Student: The target is the ferritin-like metal-binding protein YciE from Eubacteriales.

Target sequence: MQPISDSQMYGLFEELIITKRRQRMIEERLFQGMARPIHRKWMYERVQDQYKHERMIQEIANMYLNEEIKIDAIEHNTIPNYSIVQELGNRLEGVASNIQLMAHISQPIEDFKLYKMINSMMSDEYIYQTRLVKMLTEK

Starting minibinder: MTLEELKKEALEAMKDFPELREFMKAAFEVVDRRAEEEGEEEGKRFLTKFKTARLVYAYLFIPGGKELIRKLAEKQ

Co-folded model of the target and the binder:
């Protein structure tokens, strides 16, 4: 296993924050477009989780690197044209990407408290993934 | 490998996680839709990524799971 340097870890934290902000913007739009109350509730909870996750990632970065992650660029705002069904499928792929990135971040972390914080975020991703599949398969 | 062969392989990889296997069977409808819309090779890529994410989560809760997760990451 190759060691992950502190500068590489900074980059991974930055990537995760930027990715989750872009996802949240899309998820807010999905929330506004969904008609079924349970789907709206699940998407609302997801949006709240994304705000929580950004705070948690900053806290983890502070404890691991003694740094705040500075987001310099305004992420480019190209939002793909979509139907709700297509976008829910895109969100499902995004969850898989988030889990892989968090697994990568977790590799050099030996502190049990920090590892549990990452696992908590992965648990939220798992719940969302399950709900996305239900939204895509119910009819 | 065909998409149907990859589905069977995914279920075998999850043989020790019965609830995960049942979830994956339900999710195959989503995989099939992606393959119909974007082609069989995209369906295979999507299935592999989805399967990997679910296995990562399952491994978080077992002894030695961090090492299993590392090995999954290396296969990508």
């Amino acid at each position: 296993m190759q060691p992950i340097s502190d500068s590489q870890m900074y980059g991974l934290f930055e990537e995760l924050i930027i990715t989750k902000r872009r996802q949240r913007m899309i998820e807010e739009r999905l929330f506004q477009g969904m008609a079924r109350p349970i789907h709206r509730k699940w998407m609302y909870e997801r949006v709240q989780d994304q705000y929580k996750h950004e705070r948690m990632i900053q806290e983890i970065a502070n404890m691991y690197l003694n740094e705040e992650i500075k987001i310099d660029a305004i992420e480019h705002n190209t939002i793909p044209n979509y139907s709700i069904v297509q976008e829910l499928g895109n969100r499902l792929e995004g969850v898989a990407s988030n889990i892989q990135l968090m697994a990568h971040i977790s590799q050099p972390i030996e502190d049990f408290k920090l590892y549990k914080m990452i696992n908590s975020m992965m648990s939220d991703e798992y719940i969302y993934q399950t709900r996305l599949v239900k939204m895509l398969t119910e009819k | 490998m065909t998409l149907e062969e990859l589905k069977k392989e995914a279920l075998e990889a999850m043989k020790d996680f019965p609830e995960l296997r049942e979830f994956m069977k339900a999710a195959f409808e989503v995989v099939d839709r992606r393959a119909e819309e974007e082609g069989e090779e995209e369906g295979k890529r999507f299935l592999t990524k989805f399967k990997t994410a679910r296995l990562v989560y399952a491994y978080l809760f077992i002894p030695g799971g961090k090492e299993l997760i590392r090995k999954l990451a290396e296969k990508q």

Tutor: All structures and binding effects here are computed predictions, so experiments might show something different.

Student: What does K66S do? The binder's Lys66 hydrogen-bonds to the backbone of target Ser106 and Ile109 and rests against Gln107 and Tyr115.

Tutor: Predicted binding is about the same, so the starting design remains the incumbent. Serine only grazes target Tyr115, and binder Arg70 leaves target Met1, suggesting that the lost contacts contribute little.

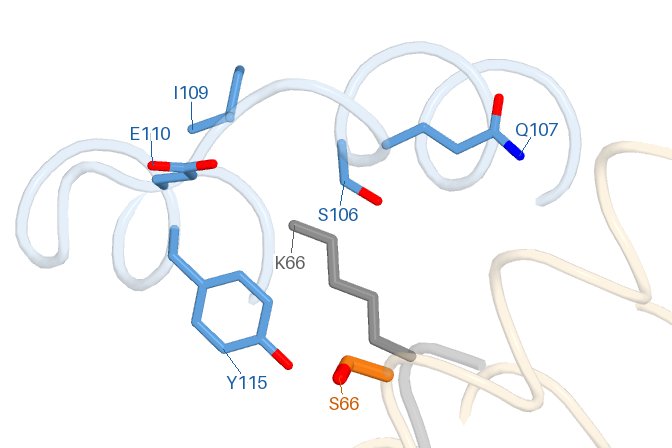
K66S near target Ser106, Gln107, Ile109 and Tyr115, with the old side chain gray, the new one orange and target residues blue. Here and below, any dashes link polar atoms that lie close in one sampled model; the text follows the consensus of the predictions, so the two can differ.

Student: And K49I? Binder Lys49 lies against target Ala96, forms a salt bridge with Glu93 and hydrogen-bonds to Ser97.

Tutor: This design is a far poorer predicted binder, with no reliable placement on the target. Isoleucine can make neither polar interaction, and the starting design may depend on them.

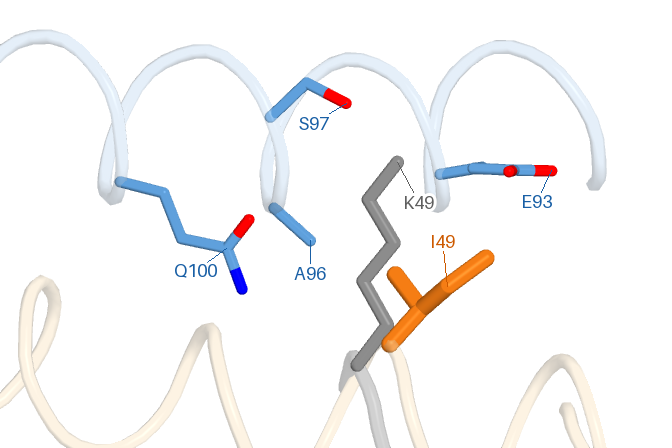
K49I overlaid on the earlier pose, with target Glu93, Ala96 and Ser97.

Student: Binder Arg34, on helix 2, also pairs with target Glu93. What about R34G?

Tutor: It is predicted to diminish binding sharply, and the pose becomes uncertain. Glycine removes the charge and tends to loosen helices, and either could be responsible.

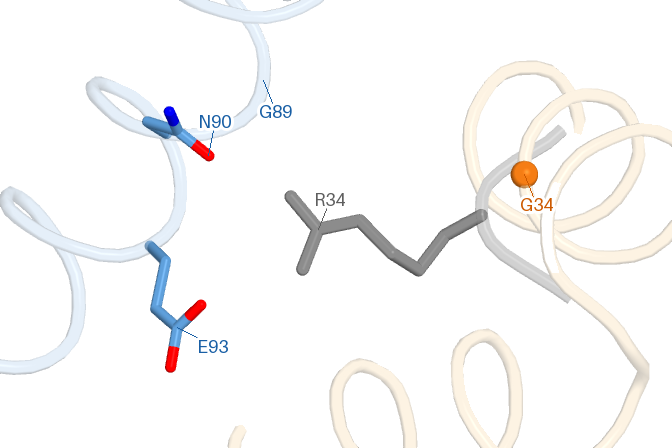
R34G overlaid on the earlier pose, with target Gly89, Asn90 and Glu93.

Student: How does K66P fare, replacing the lysine that bonds to the target's backbone?

Tutor: It is inferior by the score and has no dependable pose. Since serine is tolerated here, proline probably disturbs the backbone of binder helix 4.

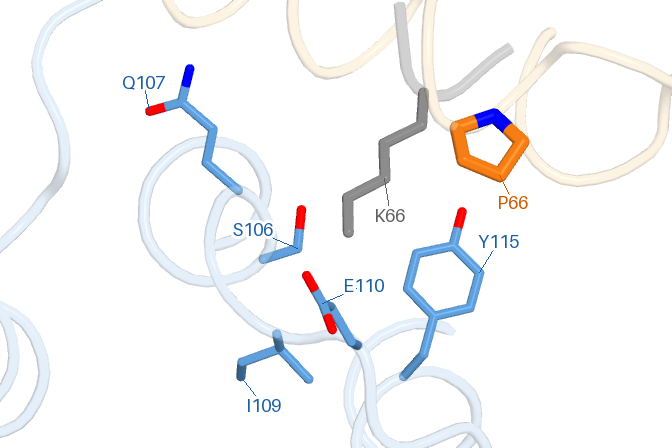
K66P beside target Ser106, Gln107, Ile109 and Tyr115.

Student: What if R34S replaces the arginine that pairs with target Glu93?

Tutor: Predicted binding falls steeply, and the binder cannot be placed with confidence. Serine and glycine both lack the positive charge, which points to its loss as a shared cause.

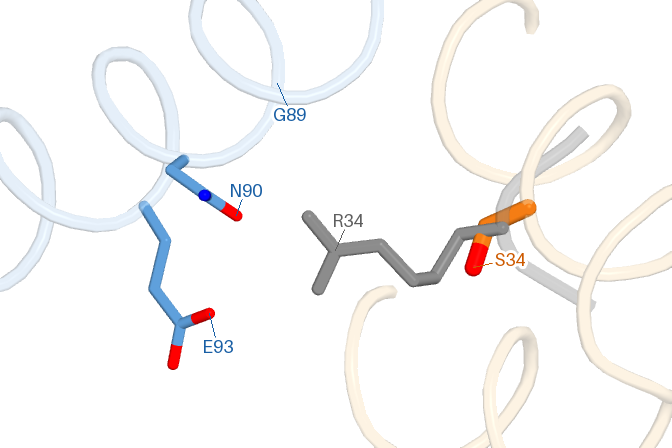
R34S overlaid on the earlier pose, with target Gly89, Asn90 and Glu93.

Student: Next door, binder Arg33 hydrogen-bonds to the backbone of target Leu136. What does R33F give?

Tutor: A poorer predicted binder. The ring settles against target Val85, but that nonpolar contact apparently cannot replace the arginine's hydrogen bond or charge.

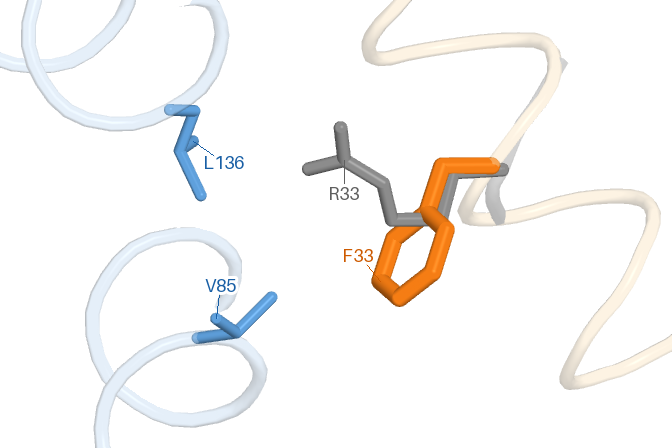
R33F with target Val85 and Leu136.

Student: Binder Phe23, also on helix 2, sits against target Thr130 and Val133. How about F23N?

Tutor: It is superior by the score and becomes the incumbent. Asn23 hydrogen-bonds to target Tyr126, which binder Leu20 now touches too, while binder Arg54 loses its bond to target Thr130. A small amide may suit this partly polar patch better than a bulky ring.

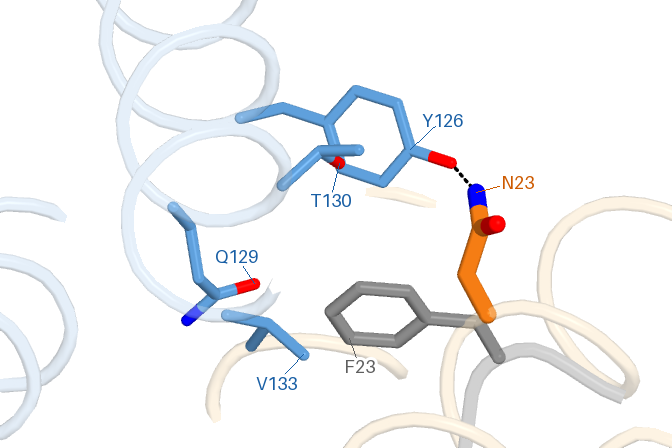
F23N among target Tyr126, Gln129, Thr130 and Val133.

Student: On helix 3, binder Leu60 contacts target Asn119 and Met122. What happens with L60A?

Tutor: The mutation is predicted to boost binding greatly and is carried forward. The backbone of Ala60 hydrogen-bonds to target Tyr115 and Asn119, and binder Phe61 now meets Asn119 as well. Trimming the side chain probably lets the helix sit closer.

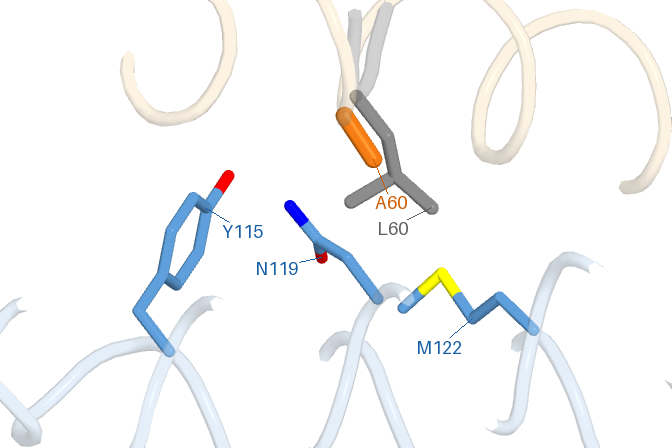
L60A beside target Tyr115, Asn119 and Met122.

Student: Binder Thr52 only brushes target Gln100. Does T52S matter?

Tutor: The design is level with the incumbent by the score and is not kept. Serine gains a hydrogen bond to target Gln100, perhaps worth little more than the bonds to water it replaces.

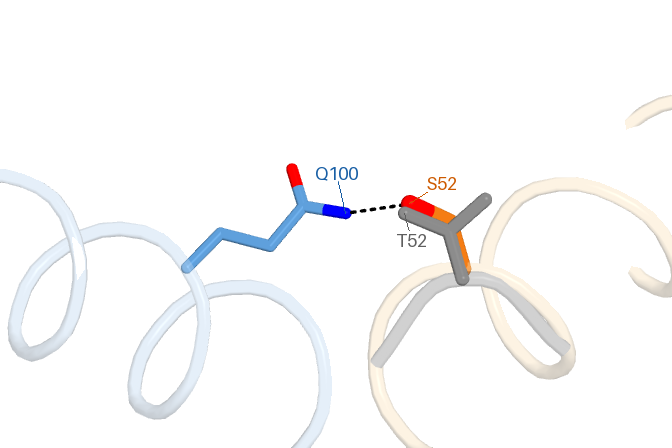
T52S with target Gln100.

Student: And A53I, where the binder's alanine nestles against target Ala96 and Ile99?

Tutor: That is predicted to diminish binding. Isoleucine keeps those contacts and adds target Gln100, but binder Lys49 loses its hold on target Ser97 and its packing against Glu93. The branched side chain seems to crowd a close fit.

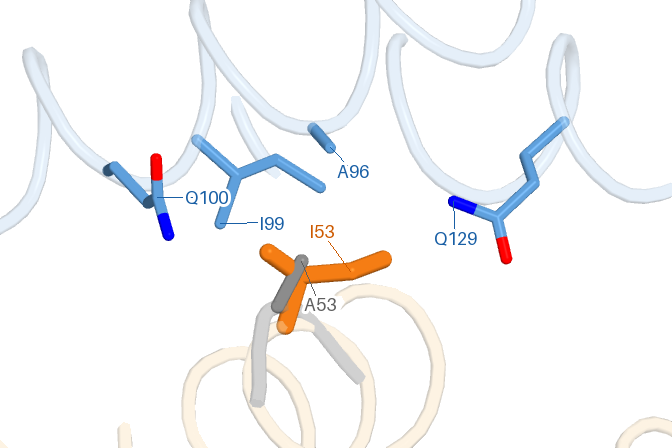
A53I among target Ala96, Ile99, Gln100 and Gln129.

Student: Binder Ala73, on helix 4, makes no consistent target contact. What does A73L do?

Tutor: It gives a better predicted binder, the new incumbent. Leucine reaches target Ala103 and His104, and binder Val56 gains target Ala103 and Met122, although binder Ala60 loses its bond to target Tyr115. The longer nonpolar side chain likely fills space that alanine leaves empty.

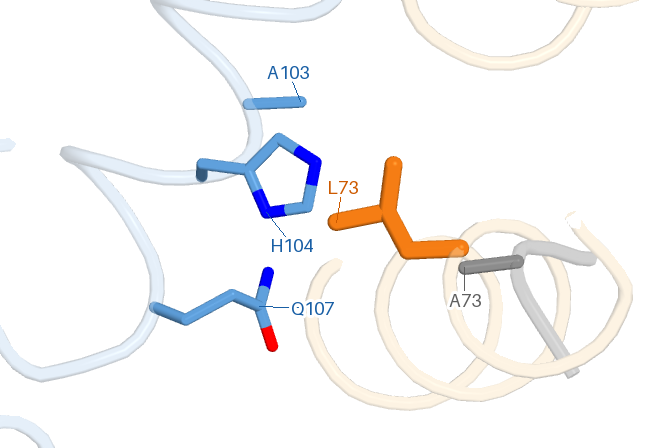
A73L near target Ala103, His104 and Gln107.

Student: In this incumbent, binder Lys49 still engages target Glu93, Ala96 and Ser97. How does K49I fare here?

Tutor: Predicted binding is essentially unchanged, so lysine stays. Isoleucine lies against target Glu93 and Ala96, and binder Asn23 adds hydrogen bonds to target Gln129 and Thr130. Target Glu93 loses its salt bridge to binder Arg34 but also escapes the like charge of binder Glu42, and binder Phe46 leaves target Leu92. The mutations gained since the start may make the interface less reliant on this lysine.

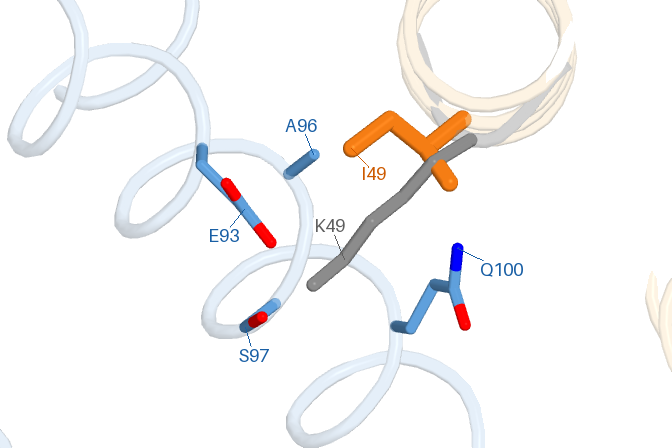
K49I with target Glu93, Ala96, Ser97 and Gln100.

Student: What about F61N, given that binder Phe61 leans on target Asn119?

Tutor: By the score it is a tie, and the incumbent stands. Asparagine makes no lasting target contact, so the ring's contribution appears small.

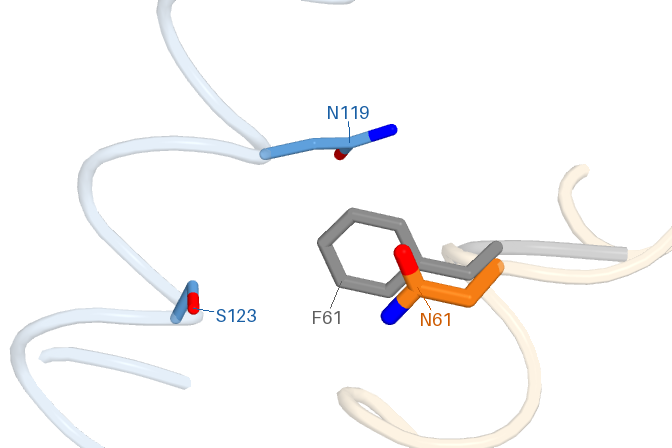
F61N near target Asn119 and Ser123.

Student: Binder Arg45, on helix 3, forms a salt bridge with target Glu93. What follows from R45G?

Tutor: The design is far inferior by the score, with no trustworthy pose. The lost charge pairing, a helix weakened by glycine, or both could explain it.

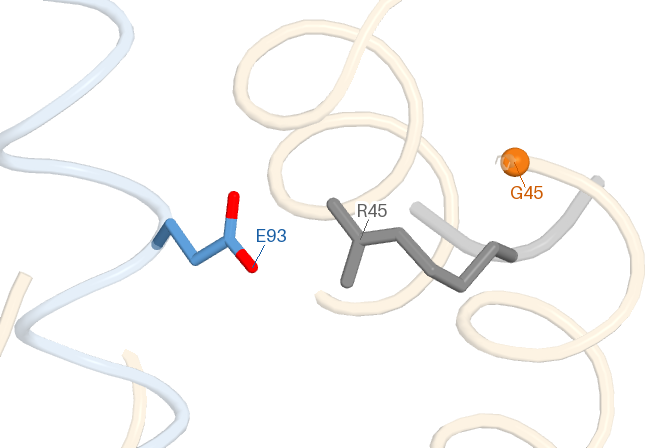
R45G overlaid on the earlier pose, with target Glu93.

Student: Binder Phe50 presses against target Leu92 and Gln129. How does F50L compare?

Tutor: It is predicted to boost binding and joins the incumbent. Leucine retains the contact with target Leu92, while binder Asn23 gains hydrogen bonds to target Gln129 and Thr130. Removing the ring may make room for those polar groups to meet.

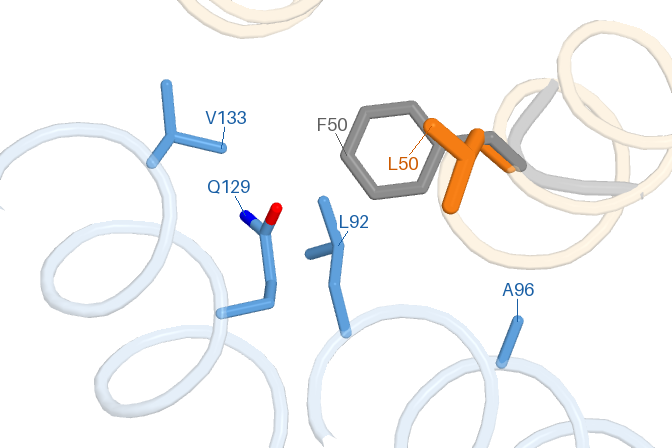
F50L among target Leu92, Ala96, Gln129 and Val133.

Student: E19R reverses a binder charge at a position that just skims target Tyr126. What is the effect?

Tutor: Predicted binding hardly moves, and glutamate stays. Arginine is similarly peripheral, which probably explains the indifference to charge. Elsewhere, binder Thr52 gains contact with target Gln100, and binder Leu73 loses contact with target Gln107.

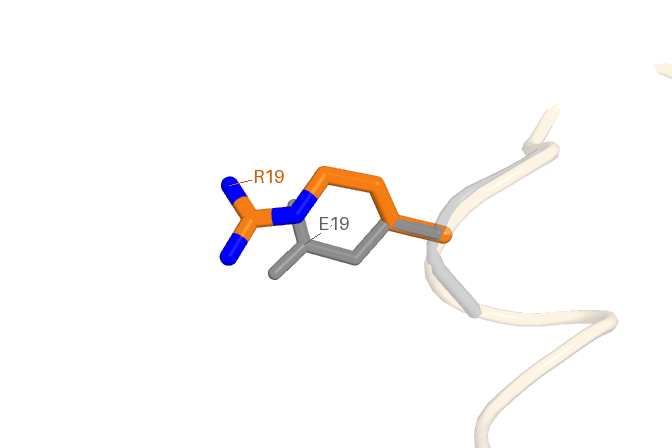
E19R, with no target residue near enough to be drawn.

Student: And R34K, at the binder arginine that bridges to target Glu93?

Tutor: It is a comparable predicted binder and is not adopted. Lysine scarcely reaches target Glu93, and binder Leu73 slips off target Gln107. A nearby positive charge may suffice, though glycine and serine appear only in the starting background, so this incumbent could simply be more tolerant.

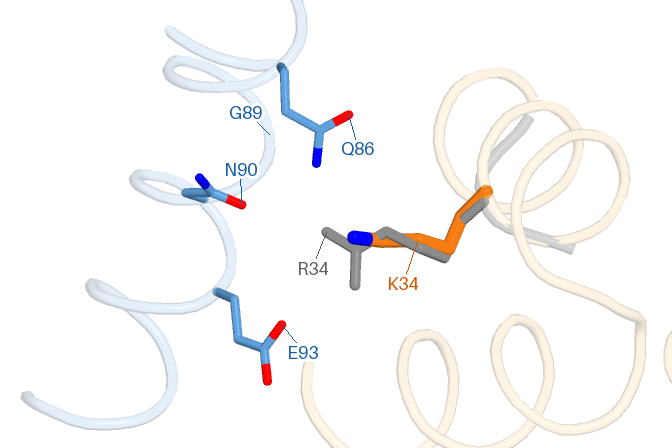
R34K beside target Gln86, Gly89, Asn90 and Glu93.

Student: What does K49A do, removing the lysine that meets target Glu93, Ala96 and Ser97?

Tutor: It makes no appreciable difference by the score, so the incumbent holds. Alanine only brushes target Ala96 and Gln100, while binder Thr52 settles against Gln100. Again, the lysine seems dispensable once other parts of the interface improve.

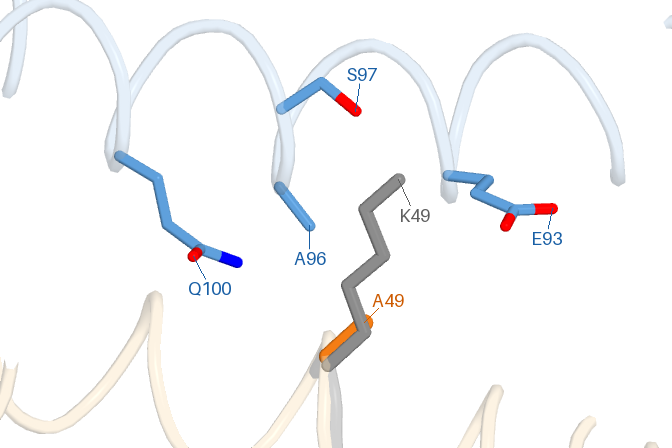
K49A with target Glu93, Ala96, Ser97 and Gln100.

Student: Binder Gly43, in helix 3, has no regular contact with the target. What about G43A?

Tutor: Predicted binding stays much the same, and glycine is retained. Alanine makes no steady contact either, and its greater preference for helices brings no evident benefit.

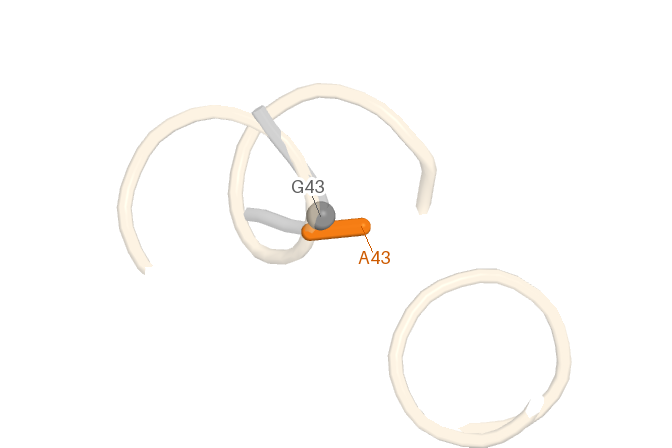
G43A, with no target residue within drawing range.

Student: Which design is best overall?

Tutor: The one carrying F23N/F50L/L60A/A73L. It is a far better predicted binder than the start, and its interface is modelled with confidence.

Its sequence: MTLEELKKEALEAMKDFPELRENMKAAFEVVDRRAEEEGEEEGKRFLTKLKTARLVYAYAFIPGGKELIRKLLEKQ

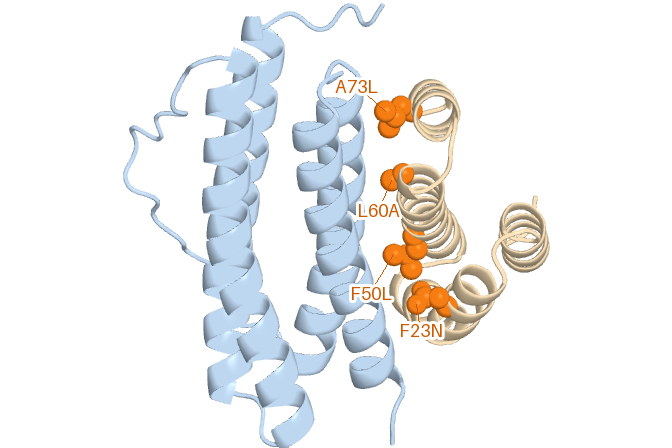
The final complex, with the target pale blue, the binder pale orange and side chains that differ from the start as orange spheres.

Student: So what does this target want from a binder?

Tutor: The predictions favor positive charge around target Glu93, supplied by binder Arg45 and by arginine or lysine at position 34. Binder Lys49 matters greatly in the starting design but is replaceable in later ones.

Along the target's helices, they favor side chains sized to the space. On the binder, that means a small polar Asn23 facing target Tyr126, Gln129 and Thr130, and Leu50 against target Leu92. It also means compact Ala53 by target Ala96 and Ile99, compact Ala60 by target Asn119, and a longer nonpolar Leu73 reaching target Ala103 and His104.

They disfavor glycine or serine at binder position 34, glycine at 45, phenylalanine in place of Arg33, extra bulk at 53 or 60, and proline at 66.